The target is iron-sulfur cluster insertion protein ErpA from Alphaproteobacteria.

Target sequence: MEEIKGIRATKSAASKVVELMEAENSGEVMLRVSVAAGGCSGFEYSFALDDKETSQDIIFESNGIKLIIDEVSLDLLAGSEVDYVDDLAGASFRLKIPNATAACGCGISFSV

Starting minibinder, 67 residues: GLHPLRKIFYAEAILFDKNGNIPKRFAMESKFSALNAYRAAYILARRMARKRGLYFEIIDVYYELVN

Here is the predicted structure of the unmutated complex.
């Protein structure tokens, strides 16, 4: 049985998720983290609010919210941290990805 | 008028052992192209297979139309 390293959220990210849940009058929702093909040979991550779990999903709790991620995306993103950053470039969710060999400074792309 | 449809491309991979069991199966999506989906699926499947002592194969490449 393999030990599964999870994903976590900063307090800033968790607070923003709660804010979004309340703004949408949503019940219990989760922050879904997903990976797709990037524009080159890398990958892109994305976030969505989601209330449905499939058999391939794993849920982690962090700072009072639930993070949901499919098993395959978790293979790339294990140990990552979700943050919510509000700076001069704008406000957005970001991942700090320990397995990445490179990341785009302005976007959501990464390599492994 | 109508909103244009767009393509989302997928490449499906399996990871399998020497006995033919398939412990993992996934599809990698791309908003860019079938080749892009294939390359991403290949990179990920190879990585996963190496970590687990498995073989891998890309078994399908397709697209779906979405709004």
């Amino acid at each position: 049985m393999e030990e599964i390293k999870g994903i976590r959220a900063t307090k800033s990210a968790a607070s923003k998720v709660v804010e979004l849940m309340e703004a949408e009058n949503s019940g219990e929702v989760m922050l879904r983290v997903s990976v797709a093909a990037g524009g080159c040979s890398g990958f892109e991550y994305s976030f969505a609010l989601d209330d449905k779990e499939t058999s391939q999903d794993i849920i982690f709790e962090s700072n009072g919210i639930k993070l949901i991620i499919d098993e395959v995306s978790l293979d790339l993103l294990a140990g990552s941290e979700v943050d919510y950053v509000d700076d001069l470039a704008g406000a957005s969710f970001r991942l700090k990805i320990p397995n990445a060999t490179a990341a785009c400074g302005c976007g959501i792309s990464f390599s492994v | 008028g109508l909103h244009p449809l767009r393509k989302i491309f997928y490449a499906e991979a399996i990871l399998f052992d020497k006995n033919g069991n398939i412990p993992k199966r996934f599809a990698m999506e791309s908003k860019f192209s079938a080749l892009n989906a294939y390359r991403a699926a290949y990179i990920l499947a190879r990585r996963m297979a190496r970590k687990r002592g498995l073989y891998f194969e890309i078994i399908d490449v397709y697209y779906e139309l979405v709004n």

All structures and binding outcomes here are computed predictions, not measurements.

## Mutant 1: F26->W

In this binder, F26->W boosts predicted binding. Position 26 sits on the binder's second strand, and both the old and new rings rest against target V72. Since the partner stays the same, the likely explanation is that the larger indole covers this hydrophobic side chain more fully. W26 goes into the baseline.

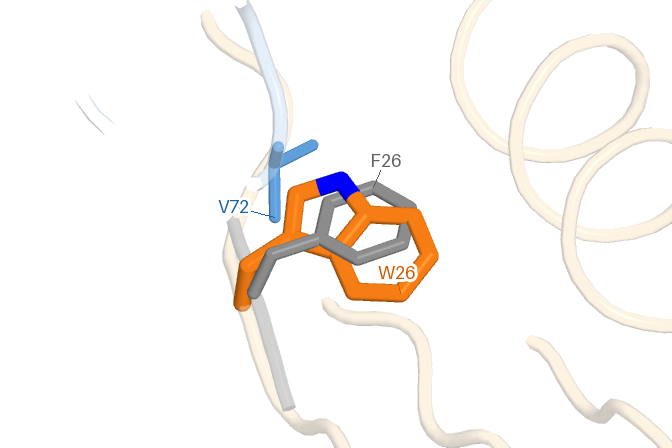
F26->W beside target V72, with the old side chain gray, the new one orange and the target blue. Here and below, any dashes link polar atoms that lie close in one sampled model; only those that persist from model to model count as bonds in the text.

## Mutant 2: N36->V/L44->M

In the N36->V/L44->M variant, the binder's modelled hold on the target is weaker. Both positions are on the first helix. N36 hydrogen bonds to the backbone of target G38, which a valine side chain cannot do, and V36 leans on target A37 instead. M44 keeps target V72 and L76 but trades F43 for D75, while binder M28 loses target A37 and F43. Either substitution could be responsible, and neither is kept.

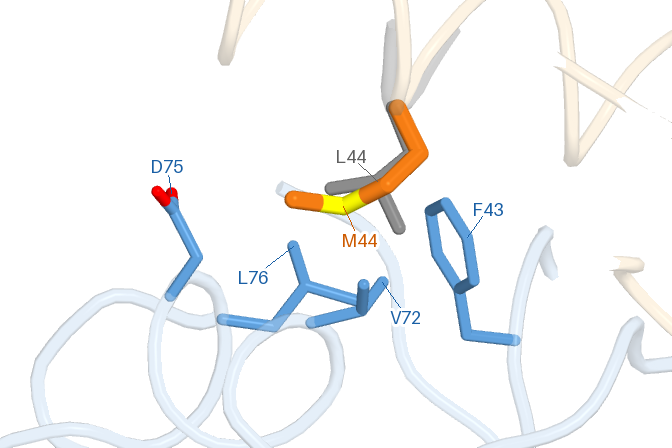
L44->M among target F43, V72, D75 and L76.

## Mutant 3: F32->N/L44->N

By the calculation, F32->N/L44->N appears to compromise binding severely. In the baseline, the binder's loop residue F32 lies over target G38 and G39, and L44 meets the hydrophobic patch of target F43, V72 and L76. The mutant has no reliable bound structure to inspect, but making both side chains small and polar probably sacrifices nonpolar burial.

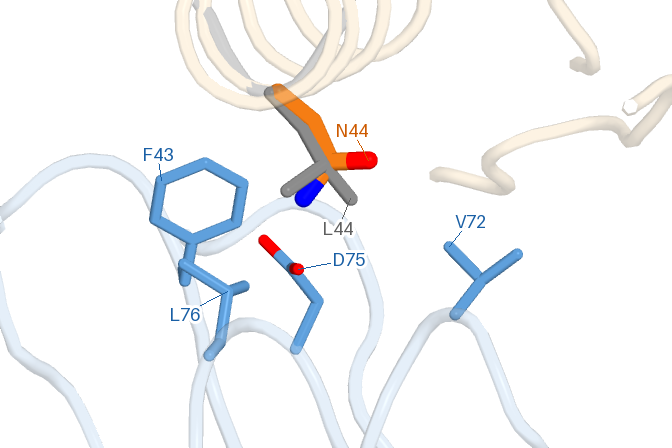
L44->N, overlaid on the baseline pose, with target F43, V72, D75 and L76.

## Mutant 4: N36->V/M48->S

The N36->V/M48->S change seems to hurt predicted binding badly. V36 again swaps the hydrogen bond to target G38 for contact with A37. Further along the helix, M48 covers target V72 and D75, whereas serine only hydrogen bonds to D75. The salt bridges from binder K31 to target E44 and binder R47 to target D75 also go, as does binder L44's contact with target F43. The damage cannot be assigned to one substitution.

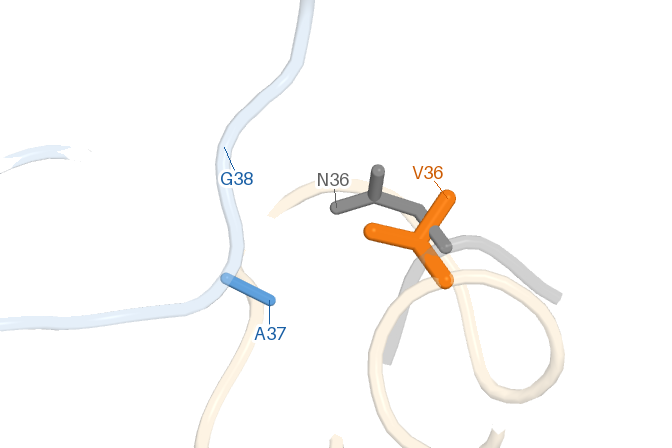
N36->V next to target A37 and G38.

## Mutant 5: L44->F

Computed engagement of the target by the L44->F variant drops sharply. This isolates position 44, and no trustworthy complex emerges. Phenylalanine is hydrophobic like leucine, so the trouble is presumably shape: a rigid ring may not fit between the helix and target F43, V72 and L76.

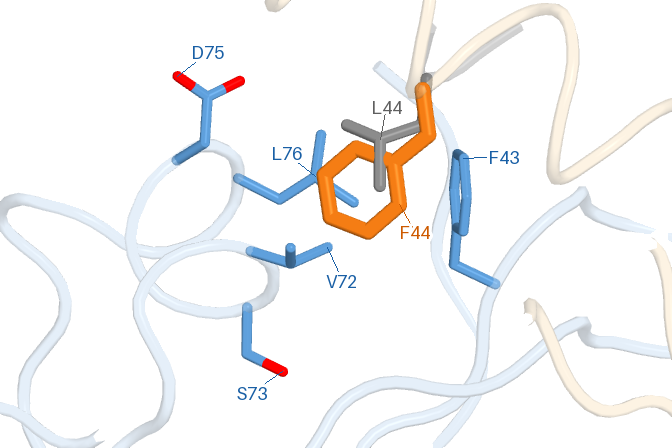
L44->F with target F43, V72, S73, D75 and L76.

## Mutant 6: E29->S/A37->E

In this binder, E29->S/A37->E greatly reduces predicted binding and leaves the docking uncertain. On the second strand, E29 forms a main-chain hydrogen bond with target A37, which serine could in principle preserve. The binder's own A37, on the helix, only grazes target A37. A glutamate there might crowd the interface or bury a charge, though the pair does not isolate that effect.

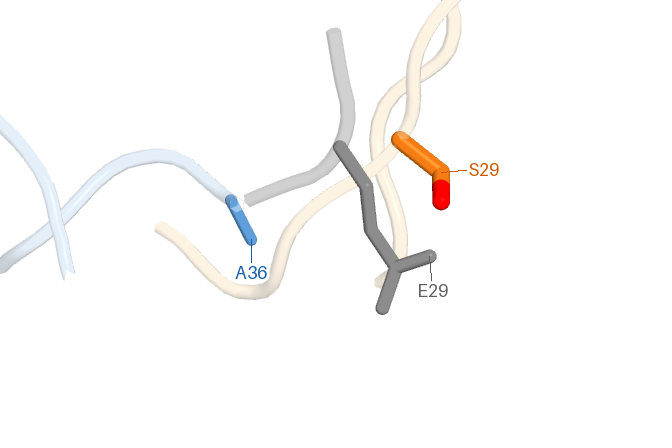
E29->S, superimposed on the baseline pose, near target A36.

## Mutant 7: L44->K

With L44->K, the binder's hold on the target is expected to be far weaker, and the model finds no convincing placement. Lysine would put a charge where leucine meets target F43, V72 and L76. Target D75 is nearby, but apparently cannot offset the cost of taking that charge out of water.

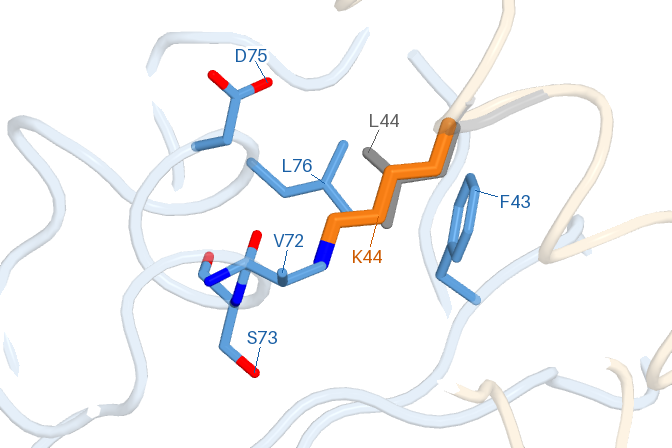
L44->K, laid onto the baseline pose, with target F43, V72, S73, D75 and L76.

## Mutant 8: R52->M

Going by the model, R52->M appears to compromise binding. R52, on the helix, forms a salt bridge with target D75, while methionine finds no lasting partner. Binder R47 picks up a hydrogen bond to the backbone of target D75, but this seemingly does not replace the lost charge pairing.

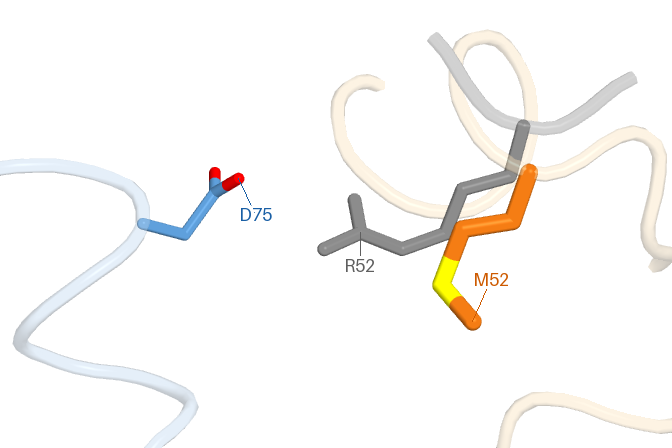
R52->M and target D75.

## Mutant 9: R25->E

The R25->E change seems to hurt a great deal in the prediction, leaving no dependable bound arrangement. R25, on the second strand, only brushes target Q56, so its contacts do not explain a loss this large. Charge reversal against an acidic target is one possible cause.

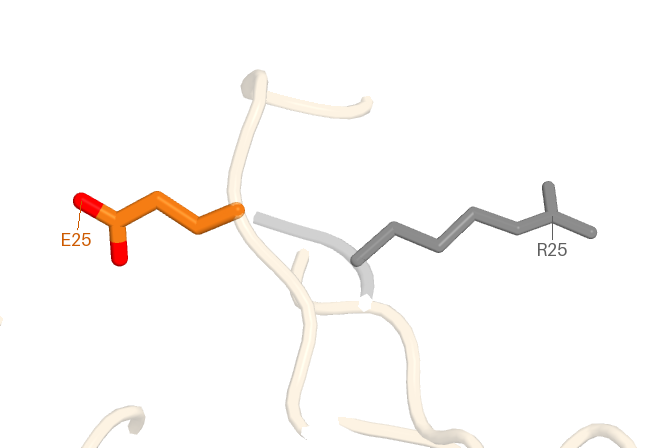
R25->E, overlaid on the baseline pose, with no target residue close enough to draw.

## Mutant 10: L44->W

Predicted engagement by the L44->W variant falls steeply, again without a credible complex. Leucine's fit against target F43, V72 and L76 is apparently hard to reproduce with an aromatic ring. Together with the phenylalanine result, this suggests a size limit at binder position 44.

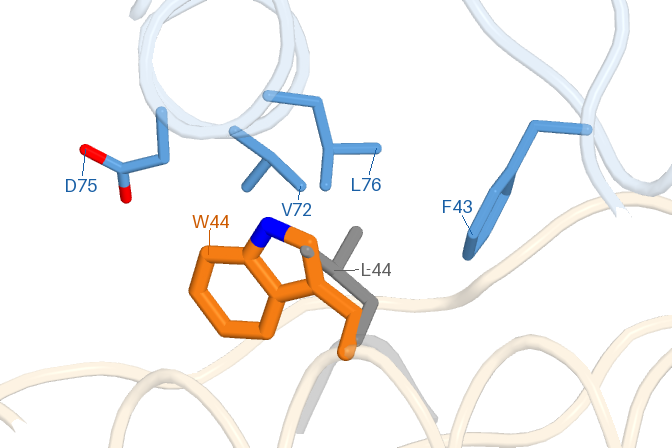
L44->W amid target F43, V72, D75 and L76.

## Mutant 11: A40->P

In this binder, A40->P sharply reduces computed binding. Proline touches target A37 and F43 just as alanine does, and binder K24 even gains contact with target V72, so the contacts do not account for the result. Position 40 lies within the helix, where proline's missing amide hydrogen and constrained ring probably strain the backbone.

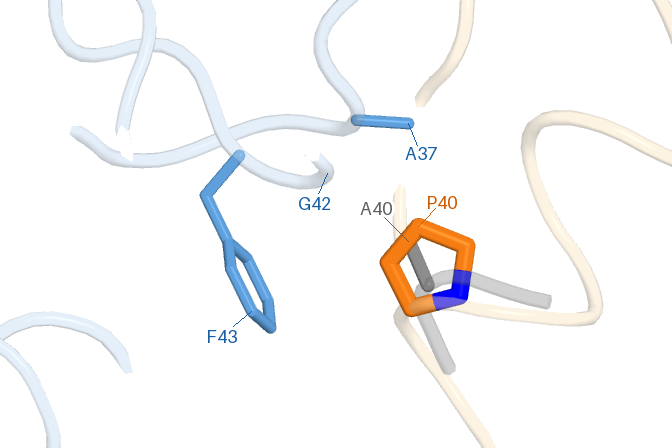
A40->P facing target A37, G42 and F43.

## Mutant 12: F32->Y/L44->V

In the F32->Y/L44->V variant, the predicted hold on the target is stronger. Y32 keeps its ring over target G38 and G39 and adds packing and a hydrogen bond with target E44, which loses its salt bridge to binder K31. The smaller V44 still reaches target F43 and L76, and binder R25 gains a backbone hydrogen bond to target Q56.

The tyrosine hydroxyl is a plausible source of the gain, but valine may contribute too. Both substitutions join W26 in the baseline.

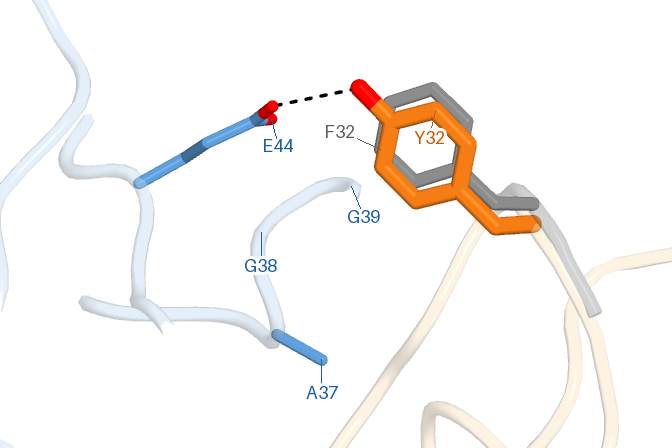
F32->Y with target A37, G38, G39 and E44.

## Mutant 13: L5->R/W26->F

As modelled, L5->R/W26->F appears to compromise binding. Binder position 5 is in a loop and has no steady contact with the target as either residue. F26 still meets target V72, but binder R25 loses its bond to target Q56 and binder M28 loses target A37. This agrees with the earlier preference for tryptophan, although an indirect effect of R5 cannot be excluded.

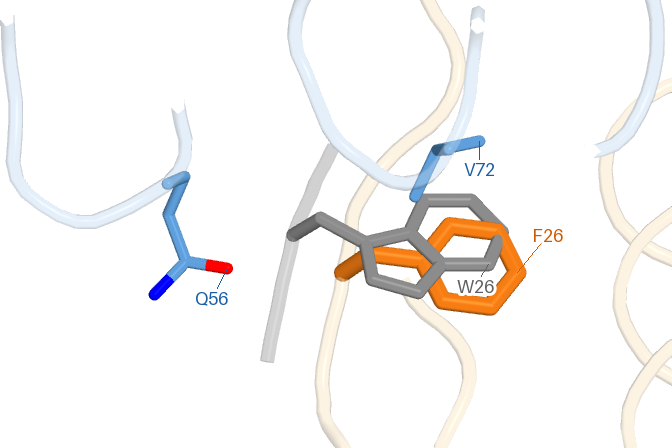
W26->F near target Q56 and V72.

## Mutant 14: K24->L

The K24->L change seems to help predicted binding. It removes a salt bridge between the second strand and target E71, but leucine settles against that glutamate and binder R52 now pairs with its charge. Binder V44 loses contact with target F43. The lysine is probably dispensable because another cation can take over, leaving position 24 free to supply packing. L24 is carried into the baseline.

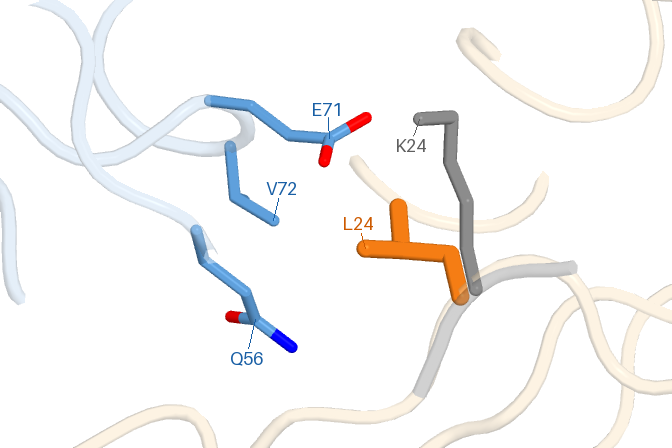
K24->L beside target Q56, E71 and V72.

## Mutant 15: M28->Y

Modelled engagement by the M28->Y variant wanes dramatically. From the second strand, M28 lies against target A36, A37 and F43. Tyrosine keeps A36 but shifts to target V35 and V72. Binder V44 switches from target V72 to F43, and binder L24 gains target Q56 and V72. These new contacts do not rescue the design, which suggests that flexible methionine fills this space in a way a rigid ring cannot.

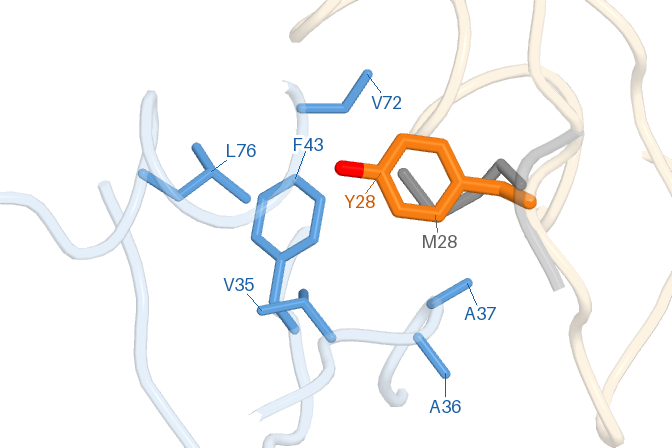
M28->Y among target V35, A36, A37, F43, V72 and L76.

## Mutant 16: E29->N/R52->E

In this binder, E29->N/R52->E reduces expected binding by a wide margin. N29 preserves the main-chain bond to target A37, but E52 loses the salt bridge to target E71. Binder M28 also loses target A37, and binder V44 moves from target V72 to F43. Repulsion from target E71 and D75 is a reasonable suspect given the R52->M result, though N29 may share the blame.

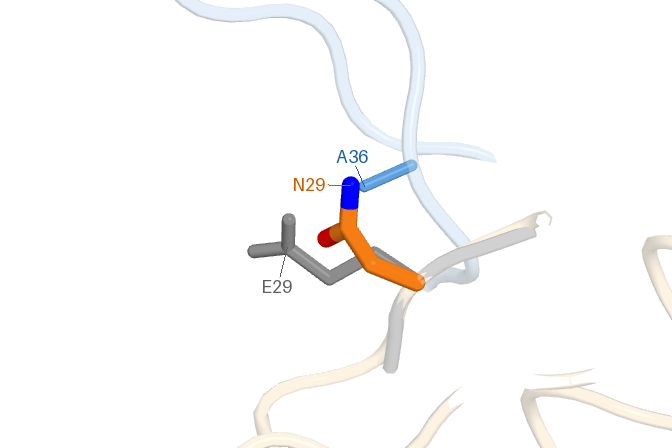
E29->N next to target A36.

## Mutant 17: E29->L/S30->T

In the E29->L/S30->T variant, the computed hold on the target is weaker. L29 retains the main-chain bond to target A37. Its strand neighbour S30 hardly reaches that alanine, whereas T30 both packs against it and hydrogen bonds to its backbone. The contacts look better, so they leave the decline unexplained.

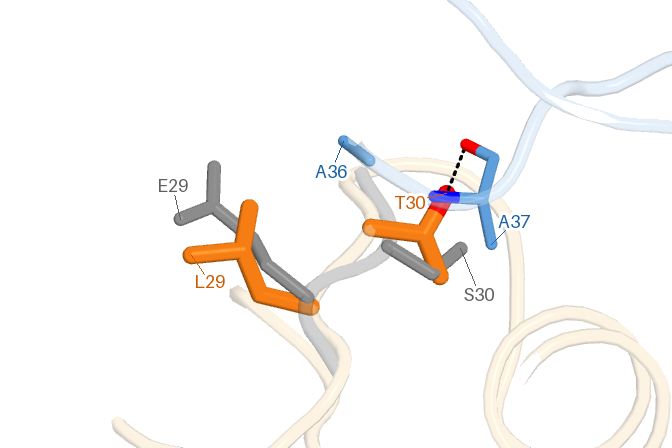
E29->L/S30->T alongside target A36 and A37.

## Mutant 18: Y32->K

According to the prediction, Y32->K appears to compromise binding heavily. Lysine keeps only target G39, giving up G38 and both the packing and the hydrogen bond at target E44. Binder M28 also loses target A37. No salt bridge to the glutamate appears, so a flat ring over the glycines seems to matter more here than complementary charge.

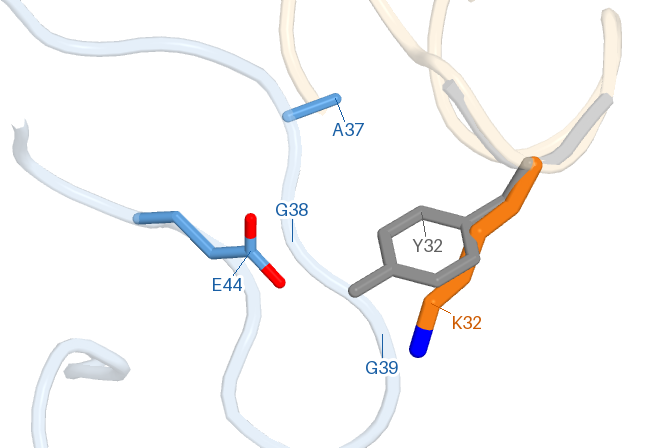
Y32->K with target A37, G38, G39 and E44.

## The resulting design and what ErpA favors

The best design is mutant 14, which carries K24->L/F26->W/F32->Y/L44->V relative to the start. It is predicted to bind far better than the starting design, and its interface is modelled with confidence.

Final sequence: GLHPLRKIFYAEAILFDKNGNIPLRWAMESKYSALNAYRAAYIVARRMARKRGLYFEIIDVYYELVN

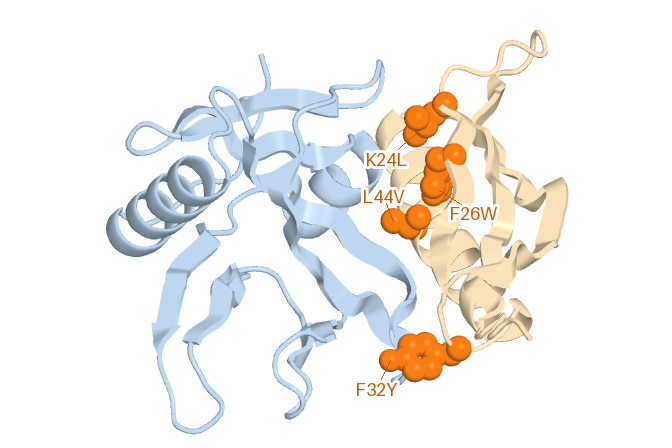
The whole final complex, with the target pale blue, the binder pale orange and the side chains that differ from the start as orange spheres.

The predictions favor a binder that lays a strand and a helix over the target's hydrophobic A36, A37, F43, V72 and L76. On the binder's strand, that means leucine at 24, tryptophan at 26, methionine at 28 and a main-chain hydrogen bond from 29 to target A37. On the helix, A40, I43, V44 and M48 supply the nonpolar face, with position 44 best served by a compact aliphatic residue such as valine or leucine.

Around this core, the favored design covers target G38 and G39 with an aromatic ring at 32, where tyrosine also reaches target E44, and keeps binder N36 bonded to the G38 backbone. It meets the target's acidic D75 and E71 with positive charges from binder R47, K51 and R52.

The predictions argue against aromatics or lysine at binder position 44, tyrosine at 28, lysine at 32, proline at 40, glutamate at 25 and loss of the positive charge at 52. Replacing binder E29, N36 or M48 also looks unfavorable, although that evidence comes only from paired substitutions.